Biochemist: The target is a bacterial phosphoribosyl-AMP cyclohydrolase.

Target sequence: MIKIDWKKQGGLLPAIAQDVETKEVLMLAYVNKDALRLSFETGYAHYYSRSRDQLWKKGETSGHLQKIVSVFLDCDGDTILYLVNQTGAACHTGERTCFFTRLEDVGESDT

Starting nanobody, numbered sequentially: QVQLQESGGGLVQAGGSLRLSCAASGNIRSREYMGWYRQAPGKEREFVAAIMLGGLTFYADSVKGRFTISRDNAKNTVYLQMNSLKPEDTAVYYCASAFPSYWGQGTQVTVSS

The predicted pose of the binder on its target:
């Protein structure tokens, strides 16, 4: 029986948000147990920010909420998938997804 | 609509135990997440424990190891076993469903020192 593996650093799991209709991968962030509980309690995706040491509800300020349709655990029990109805842009840049830069286009080698 | 009824509260000595029950009826989807919350006088309501339909559980740090949440889906009932009770556990305990939120009327738990 697969169980949630809370052994990750700080009790955090990566959480992927995927658009239920378009199937686009919208973003990756992290959850602790409290964020996951709030996601179930409210029906909207919540995450945990280590840099700010706080929970956050995605889209609370912008209105670009992620309404949860389903929540999945991966086969190793260490990654969460939020299948969501995404209102507006998932990325703070205004892009629909946070994955809009191809890595081969990234310049830089400091040598 | 969901209807929730708590029972099992009372007066108990510190170190003692109580078992709370929450009988639920109505919309089954609203009962996928069932939680216990508590409110002490002069304080805001706080999360205690929650359980998903499939048995996944969540606990506030202050009750981990002392409280156990469980459910009997055939009886539509959620339980909170409270062991090693402390005076700071004194509060009105509420059962709640989520999404939308429905709340019971609460049951008083008083832990004497």
């Amino acid at each position: 029986m697969i169980k949630i593996d809370w052994k990750k650093q700080g009790g955090l799991l990566p959480a992927i948000a995927q658009d239920v209709e378009t199937k686009e991968v919208l973003m990756l962030a992290y959850v602790n147990k409290d964020a996951l509980r709030l996601s179930f309690e409210t029906g909207y995706a919540h995450y945990y920010s280590r840099s700010r040491d706080q929970l956050w509800k995605k889209g609370e300020t912008s209105g670009h909420l992620q309404k949860i349709v389903s929540v999945f655990l991966d086969c190793d029990g260490d990654t969460i998938l939020y299948l969501v109805n995404q209102t507006g842009a998932a990325c703070h840049t205004g892009e629909r997804t946070c994955f809009f830069t191809r890595l081969e286009d990234v310049g830089e080698s400091d040598t | 609509q969901v209807q929730l009824q708590e029972s099992g509260g009372g007066l108990v000595q510190a170190g003692g135990s109580l078992r709370l029950s929450c009988a639920a009826s109505g919309n089954i989807r609203s009962r996928e997440y069932m939680g216990w919350y508590r409110q002490a006088p002069g304080k805001e309501r706080e999360f205690v424990a929650a359980i998903m339909l499939g048995g996944l559980t969540f606990y506030a740090d202050s009750v981990k190891g002392r409280f156990t949440i469980s459910r009997d889906n055939a009886k539509n009932t959620v339980y909170l076993q409270m062991n090693s009770l402390k005076p700071e556990d004194t509060a009105v305990y509420y059962c709640a469903s989520a999404f939308p939120s429905y709340w019971g009327q609460g049951t008083q738990v008083t832990v004497s020192s």

Structural biologist: The structures and binding changes here are all computed predictions, not observations.

Biochemist: In which direction does L56V push predicted binding?

Structural biologist: Sharply downward. The binder's L56, in CDR2, rests against the target's I4. Valine is shorter and branches closer to the backbone, so it may fall short of that contact. The variant has no reliable placement on the target, though, so that is an inference. The starting design remains the current lead.

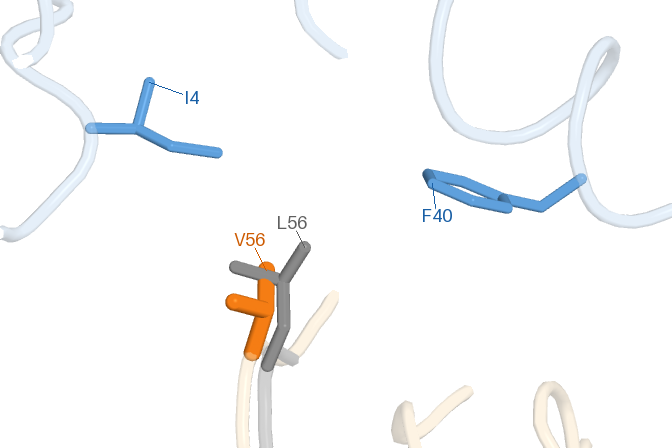
L56V near the target's I4 and F40, with the old side chain gray, the new one orange and target residues blue. Dashes in these pictures mark polar contacts in a single prediction; a bond that most other predictions lack is treated as absent in the text.

Biochemist: Is the variant with G54S and F58Y predicted to bind worse than the current lead?

Structural biologist: Yes, far worse. Both positions are in CDR2. G54 makes no consistent contact, while F58 lies against the target's L36, R37 and F40. The variant has no dependable binding position, and this step alone cannot separate the two edits.

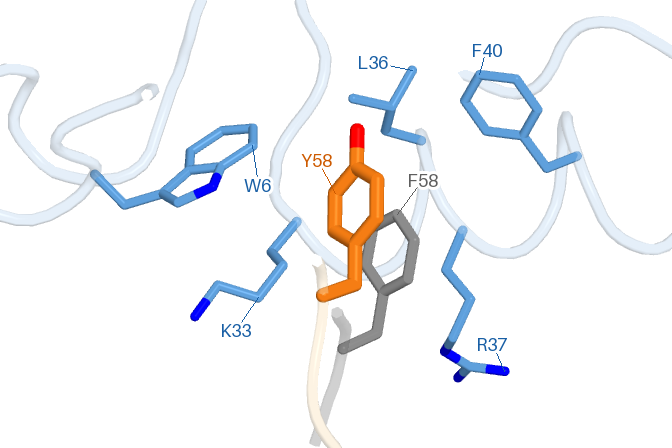
F58Y with the target's K33, L36, R37 and F40.

Biochemist: Is modelled binding diminished by Y33P, L56V and F58Y together?

Structural biologist: Yes, greatly. The binder's Y33, in CDR1, hydrogen-bonds to the target's R37 and lies against R37, F40 and E41. Proline has neither its aromatic ring nor its hydroxyl. No convincing complex emerges, but L56V is already damaging alone, so the blame cannot be pinned on proline.

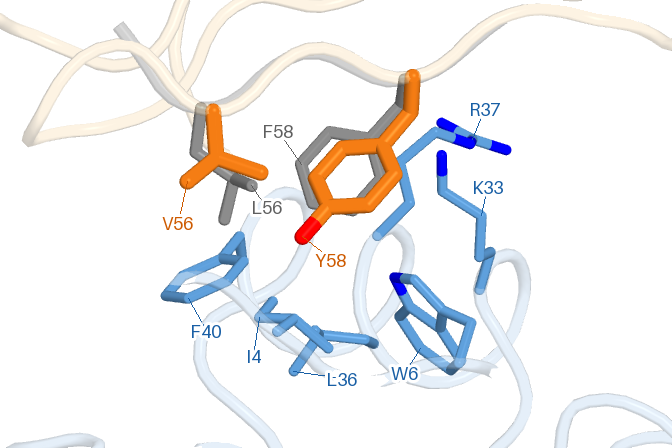
F58Y and L56V overlaid on the earlier pose, near the target's I4, L36, R37 and F40.

Biochemist: Any predicted benefit from Y33D alone?

Structural biologist: None; it's a liability. Aspartate loses tyrosine's hydrogen bond to the target's R37 and only grazes the target's F40 and V71. The whole binder shifts. Its framework residue Y37 loses a hydrogen bond to the target's E41, and its F47 moves from R37 to E41. In CDR3, A98 trades the target's E41 for F40, and F99 picks up S39. A short, charged side chain seems a poor substitute for the ring that helps seat the binder.

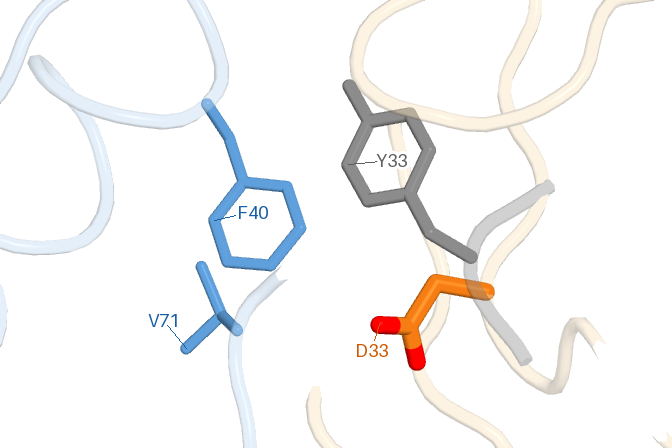
Y33D by the target's F40 and V71, with the old binder overlaid on the new pose.

Biochemist: Against the current lead, do Y33I and M52W improve computed binding?

Structural biologist: No, it declines steeply. M52, in CDR2, touches the target's F40, as the binder's Y33 does. Isoleucine cannot supply tyrosine's hydrogen bond, and tryptophan may crowd F40. Without a trustworthy structure, either explanation stays open.

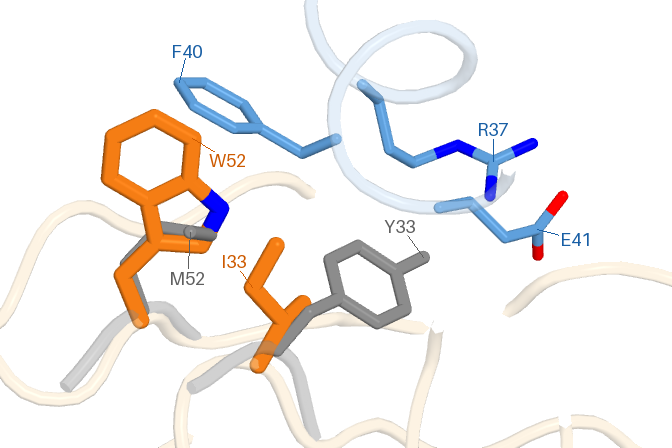
Y33I and M52W overlaid on the earlier pose, beside the target's R37, F40 and E41.

Biochemist: Is F58Y by itself likely to be harmful?

Structural biologist: Yes, the predicted harm is large. One added hydroxyl leaves the binder without a credible docking position. It may fit poorly where the phenylalanine meets the target's L36, R37 and F40, although the contacts don't establish why. This edit could by itself account for both earlier losses that include it.

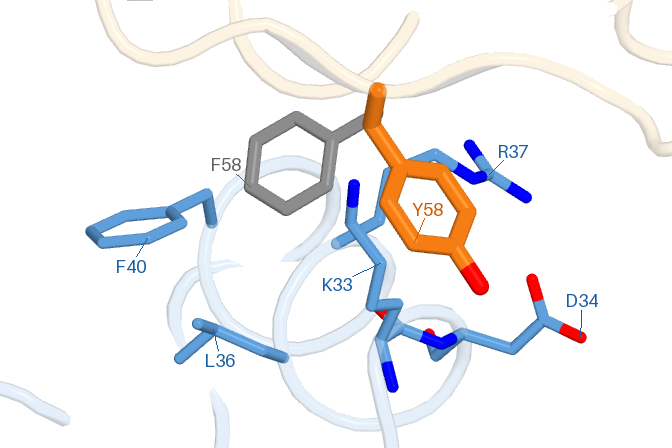
F58Y overlaid on the earlier pose, among the target's K33, L36, R37 and F40.

Biochemist: Which way do Y33N, M52L and F58Q move predicted binding?

Structural biologist: A long way down. All three original residues touch the target's F40. Leucine keeps position 52 hydrophobic, but two aromatic rings become polar amides, plausibly leaving that patch poorly covered. The model finds no clear arrangement, and no single edit can be blamed.

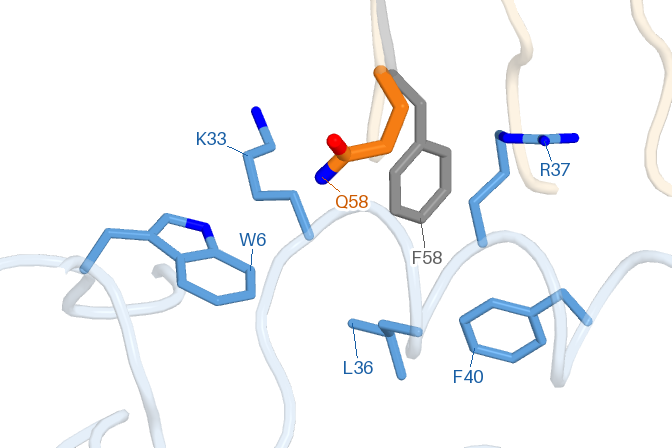
F58Q overlaid on the earlier pose, facing the target's L36, R37 and F40.

Biochemist: With Y33H and F99Y, is the design expected to bind worse?

Structural biologist: Yes, much worse. Histidine has less reach than the tyrosine that bonds to the target's R37. The other edit adds a hydroxyl to the CDR3 ring lying against the target's T42 and G43. Both positions stay aromatic, yet the binder's placement becomes uncertain, and which edit matters is unresolved.

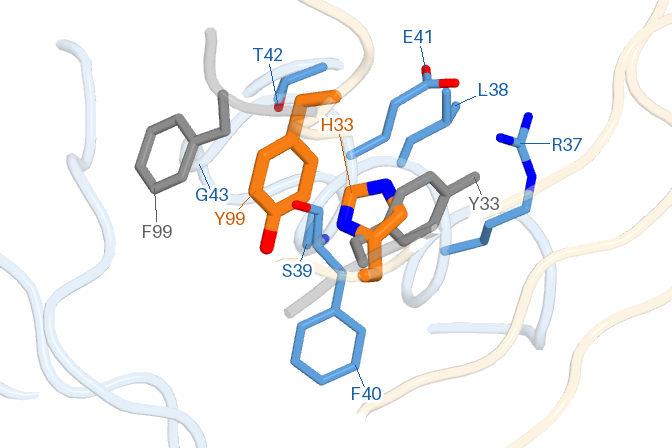
F99Y and Y33H overlaid on the earlier pose, along the target's R37 to G43.

Biochemist: Do A98G and P100I diminish modelled binding?

Structural biologist: Yes, severely. In CDR3, A98 touches the target's E41, while P100 has no lasting contact. Removing a methyl group and replacing proline with a bulky, branched residue could reshape the loop, but there is no reliable complex to confirm that.

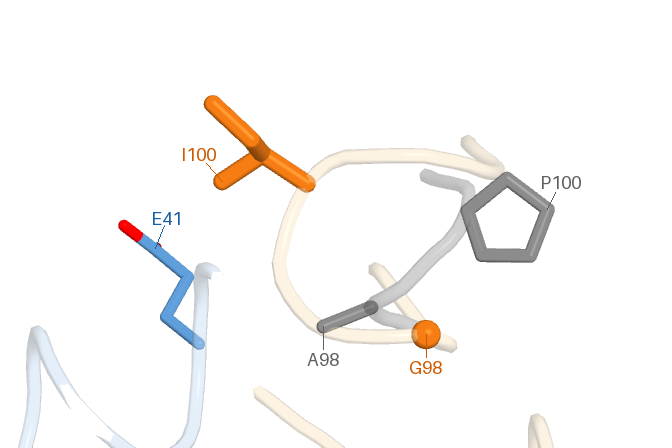
P100I and A98G overlaid on the earlier pose, near the target's E41.

Biochemist: Does F58P bring any computed benefit?

Structural biologist: None; it's a serious liability. Proline removes the broad ring covering the target's L36, R37 and F40, and also constrains the binder's backbone. Either could explain why no settled binding position appears.

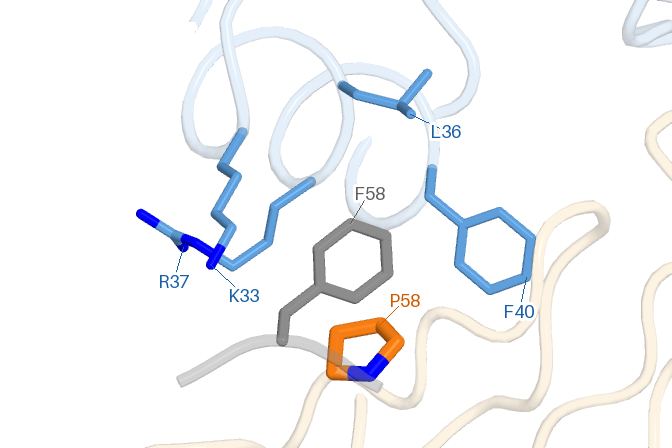
F58P opposite the target's L36, R37 and F40.

Biochemist: Does F58V improve on the current lead's predicted binding?

Structural biologist: No, it falls a long way, again with no dependable placement. Valine is hydrophobic but probably too small to span the target's L36, R37 and F40. Hydrophobicity alone appears insufficient here.

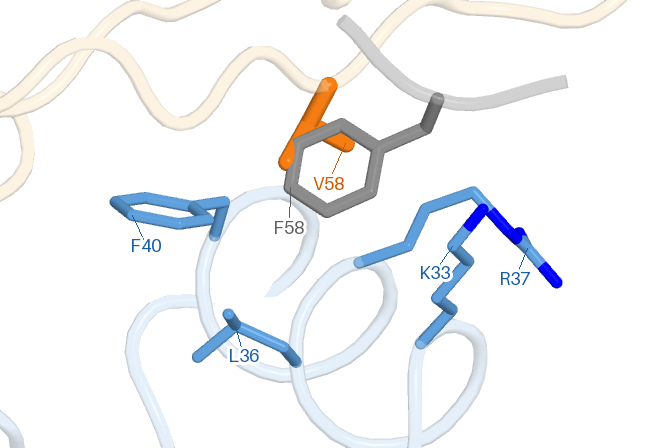
F58V beside the target's L36, R37 and F40.

Biochemist: Are M52L and A98G together likely to be harmful?

Structural biologist: No, they are predicted to help, and this becomes the current lead. L52 keeps methionine's contact with the target's F40, while G98 only brushes F40 and E41. Next door, the binder's F99 gains a backbone-to-backbone hydrogen bond with the target's E41. The binder's Y37 now also leans on E41, and its F58 exchanges the target's F40 for K33.

Losing the methyl group may let CDR3 approach more closely, though the credit belongs to the pair. Both edits appear in earlier losing combinations, which suggests their companions there were the trouble.

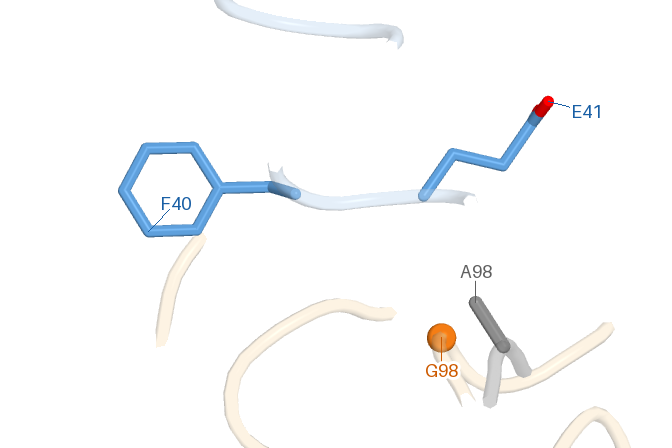
A98G next to the target's F40 and E41.

Biochemist: Where do A50E and S101M push expected binding?

Structural biologist: Far downward, so the current lead stands. A50, in CDR2, lightly touches the target's R37, and S101, in CDR3, skims the target's E41. Glutamate might in principle pair with that arginine, but both replacements are larger and may lack room. The variant gives no credible complex to show which interferes.

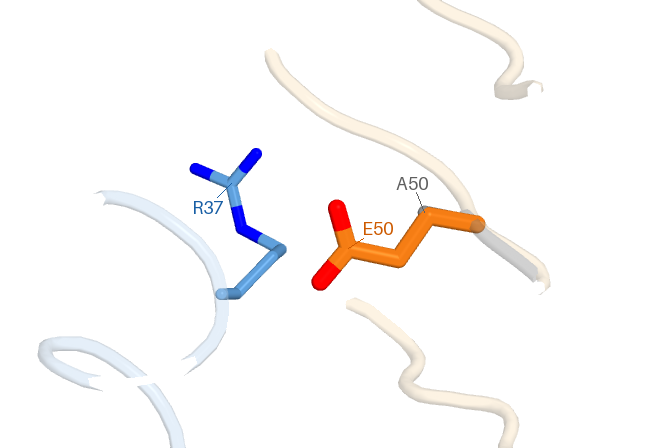
A50E overlaid on the earlier pose, near the target's R37.

Biochemist: Is the P100G variant predicted to bind worse than the current lead?

Structural biologist: No, better, and it takes over as the current lead. Proline makes no steady contact, whereas G100 forms a backbone-to-backbone hydrogen bond with the target's E41. The binder's F99 adds another with the target's F40, while losing contact with T42. The binder's Y37 also gains a hydrogen bond to the target's R37.

Glycine offers the backbone NH that proline lacks, plus flexibility. Isoleucine has that NH too, yet loses in its earlier combination, so small size or flexibility probably matters as well.

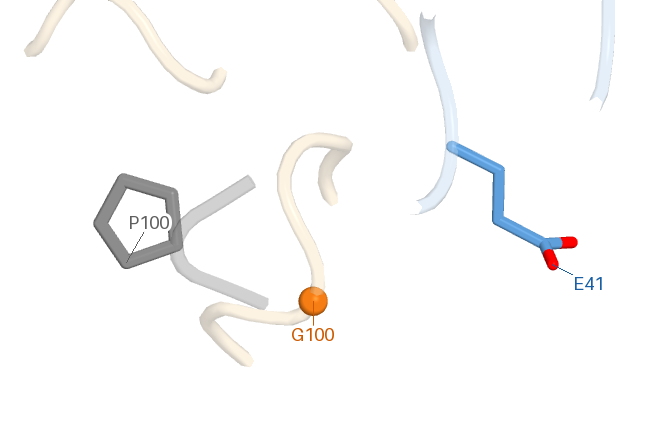
P100G by the target's E41, with the old binder overlaid on the new pose.

Biochemist: Is computed binding diminished by L52F, L56Y and F58L?

Structural biologist: Yes, drastically, and the current lead is kept. In that design, L52 touches the target's F40, L56 just reaches I4, and F58 lies against K33 and R37. The edits enlarge two CDR2 side chains and remove the ring from the third. Crowding or lost coverage could be responsible, but the binder's position is too uncertain to say.

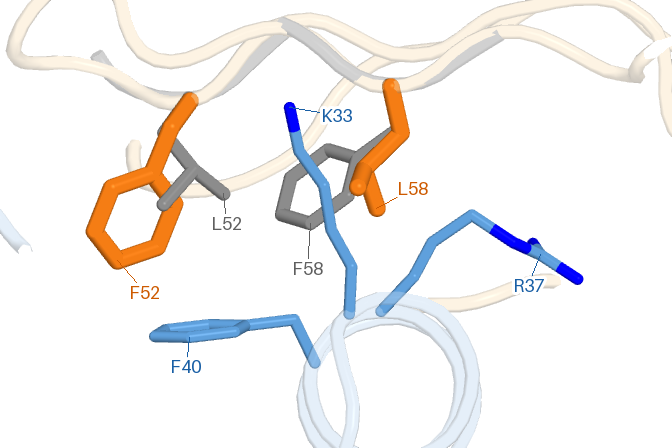
F58L and L52F overlaid on the earlier pose, near the target's K33, R37 and F40.

Biochemist: Any predicted benefit from T57D, F58W and F99W?

Structural biologist: Yes, a clear one, making this the current lead. In CDR2, D57 retains threonine's backbone hydrogen bond to the target's K33. W58 keeps the contacts with K33 and R37, adds L36, and hydrogen-bonds to K33's backbone. In CDR3, W99 retains its backbone bonds to the target's F40 and E41 and its contact with G43, and now also presses against F40 and I68. The binder's R29, in CDR1, gains a hydrogen bond to the backbone of the target's I68.

Tryptophan offers a broader surface, and at 58 its ring NH may be placed for bonding in a way tyrosine's hydroxyl is not. The three edits come together, however, so none earns individual credit.

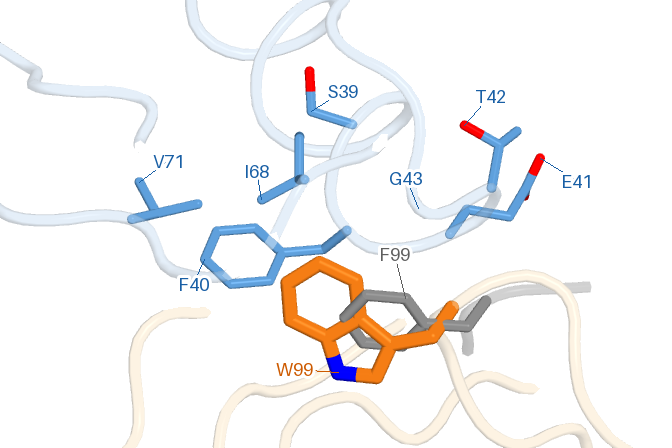
F99W among the target's F40, E41, G43 and I68.

Biochemist: Which design is best overall?

Structural biologist: That last one, carrying M52L, T57D, F58W, A98G, F99W and P100G. It is predicted to bind far better than the start, with a confidently modelled interface.

Final sequence: QVQLQESGGGLVQAGGSLRLSCAASGNIRSREYMGWYRQAPGKEREFVAAILLGGLDWYADSVKGRFTISRDNAKNTVYLQMNSLKPEDTAVYYCASGWGSYWGQGTQVTVSS

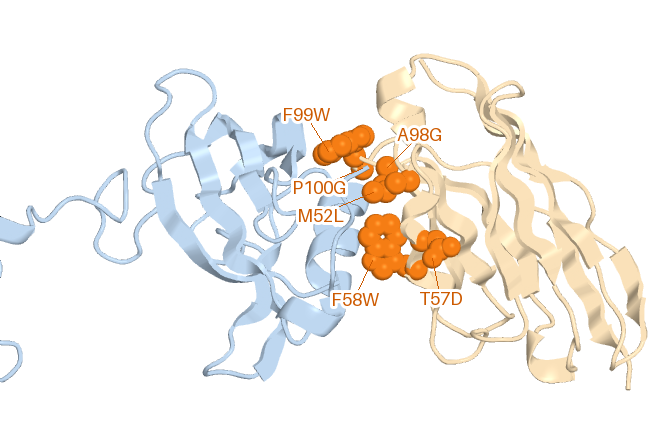
The final complex, with the target pale blue, the binder pale orange and the changed side chains as orange spheres.

Biochemist: So what does this target want from a binder?

Structural biologist: The predictions favor aromatic coverage and hydrogen bonds along the target's helix, from K33 to E41. The binder's Y33 and Y37 supply hydrogen bonds to the target's R37, with Y37 also bonding to E41, while the binder's F47 rests against R37 and L52 against F40. They favor a large ring at binder position 58, phenylalanine or tryptophan, and a CDR3 with glycines flanking W99, whose backbone bonds to the target's F40 and E41. At the edges, the binder's D57 holds the target's K33, and R29 bonds to the backbone of I68 and V69.

They disfavor aspartate at binder position 33, valine at 56, and tyrosine, proline or valine at 58. Added bulk at 50, 52, 100 or 101 is suspect too, but that evidence comes only from combined edits.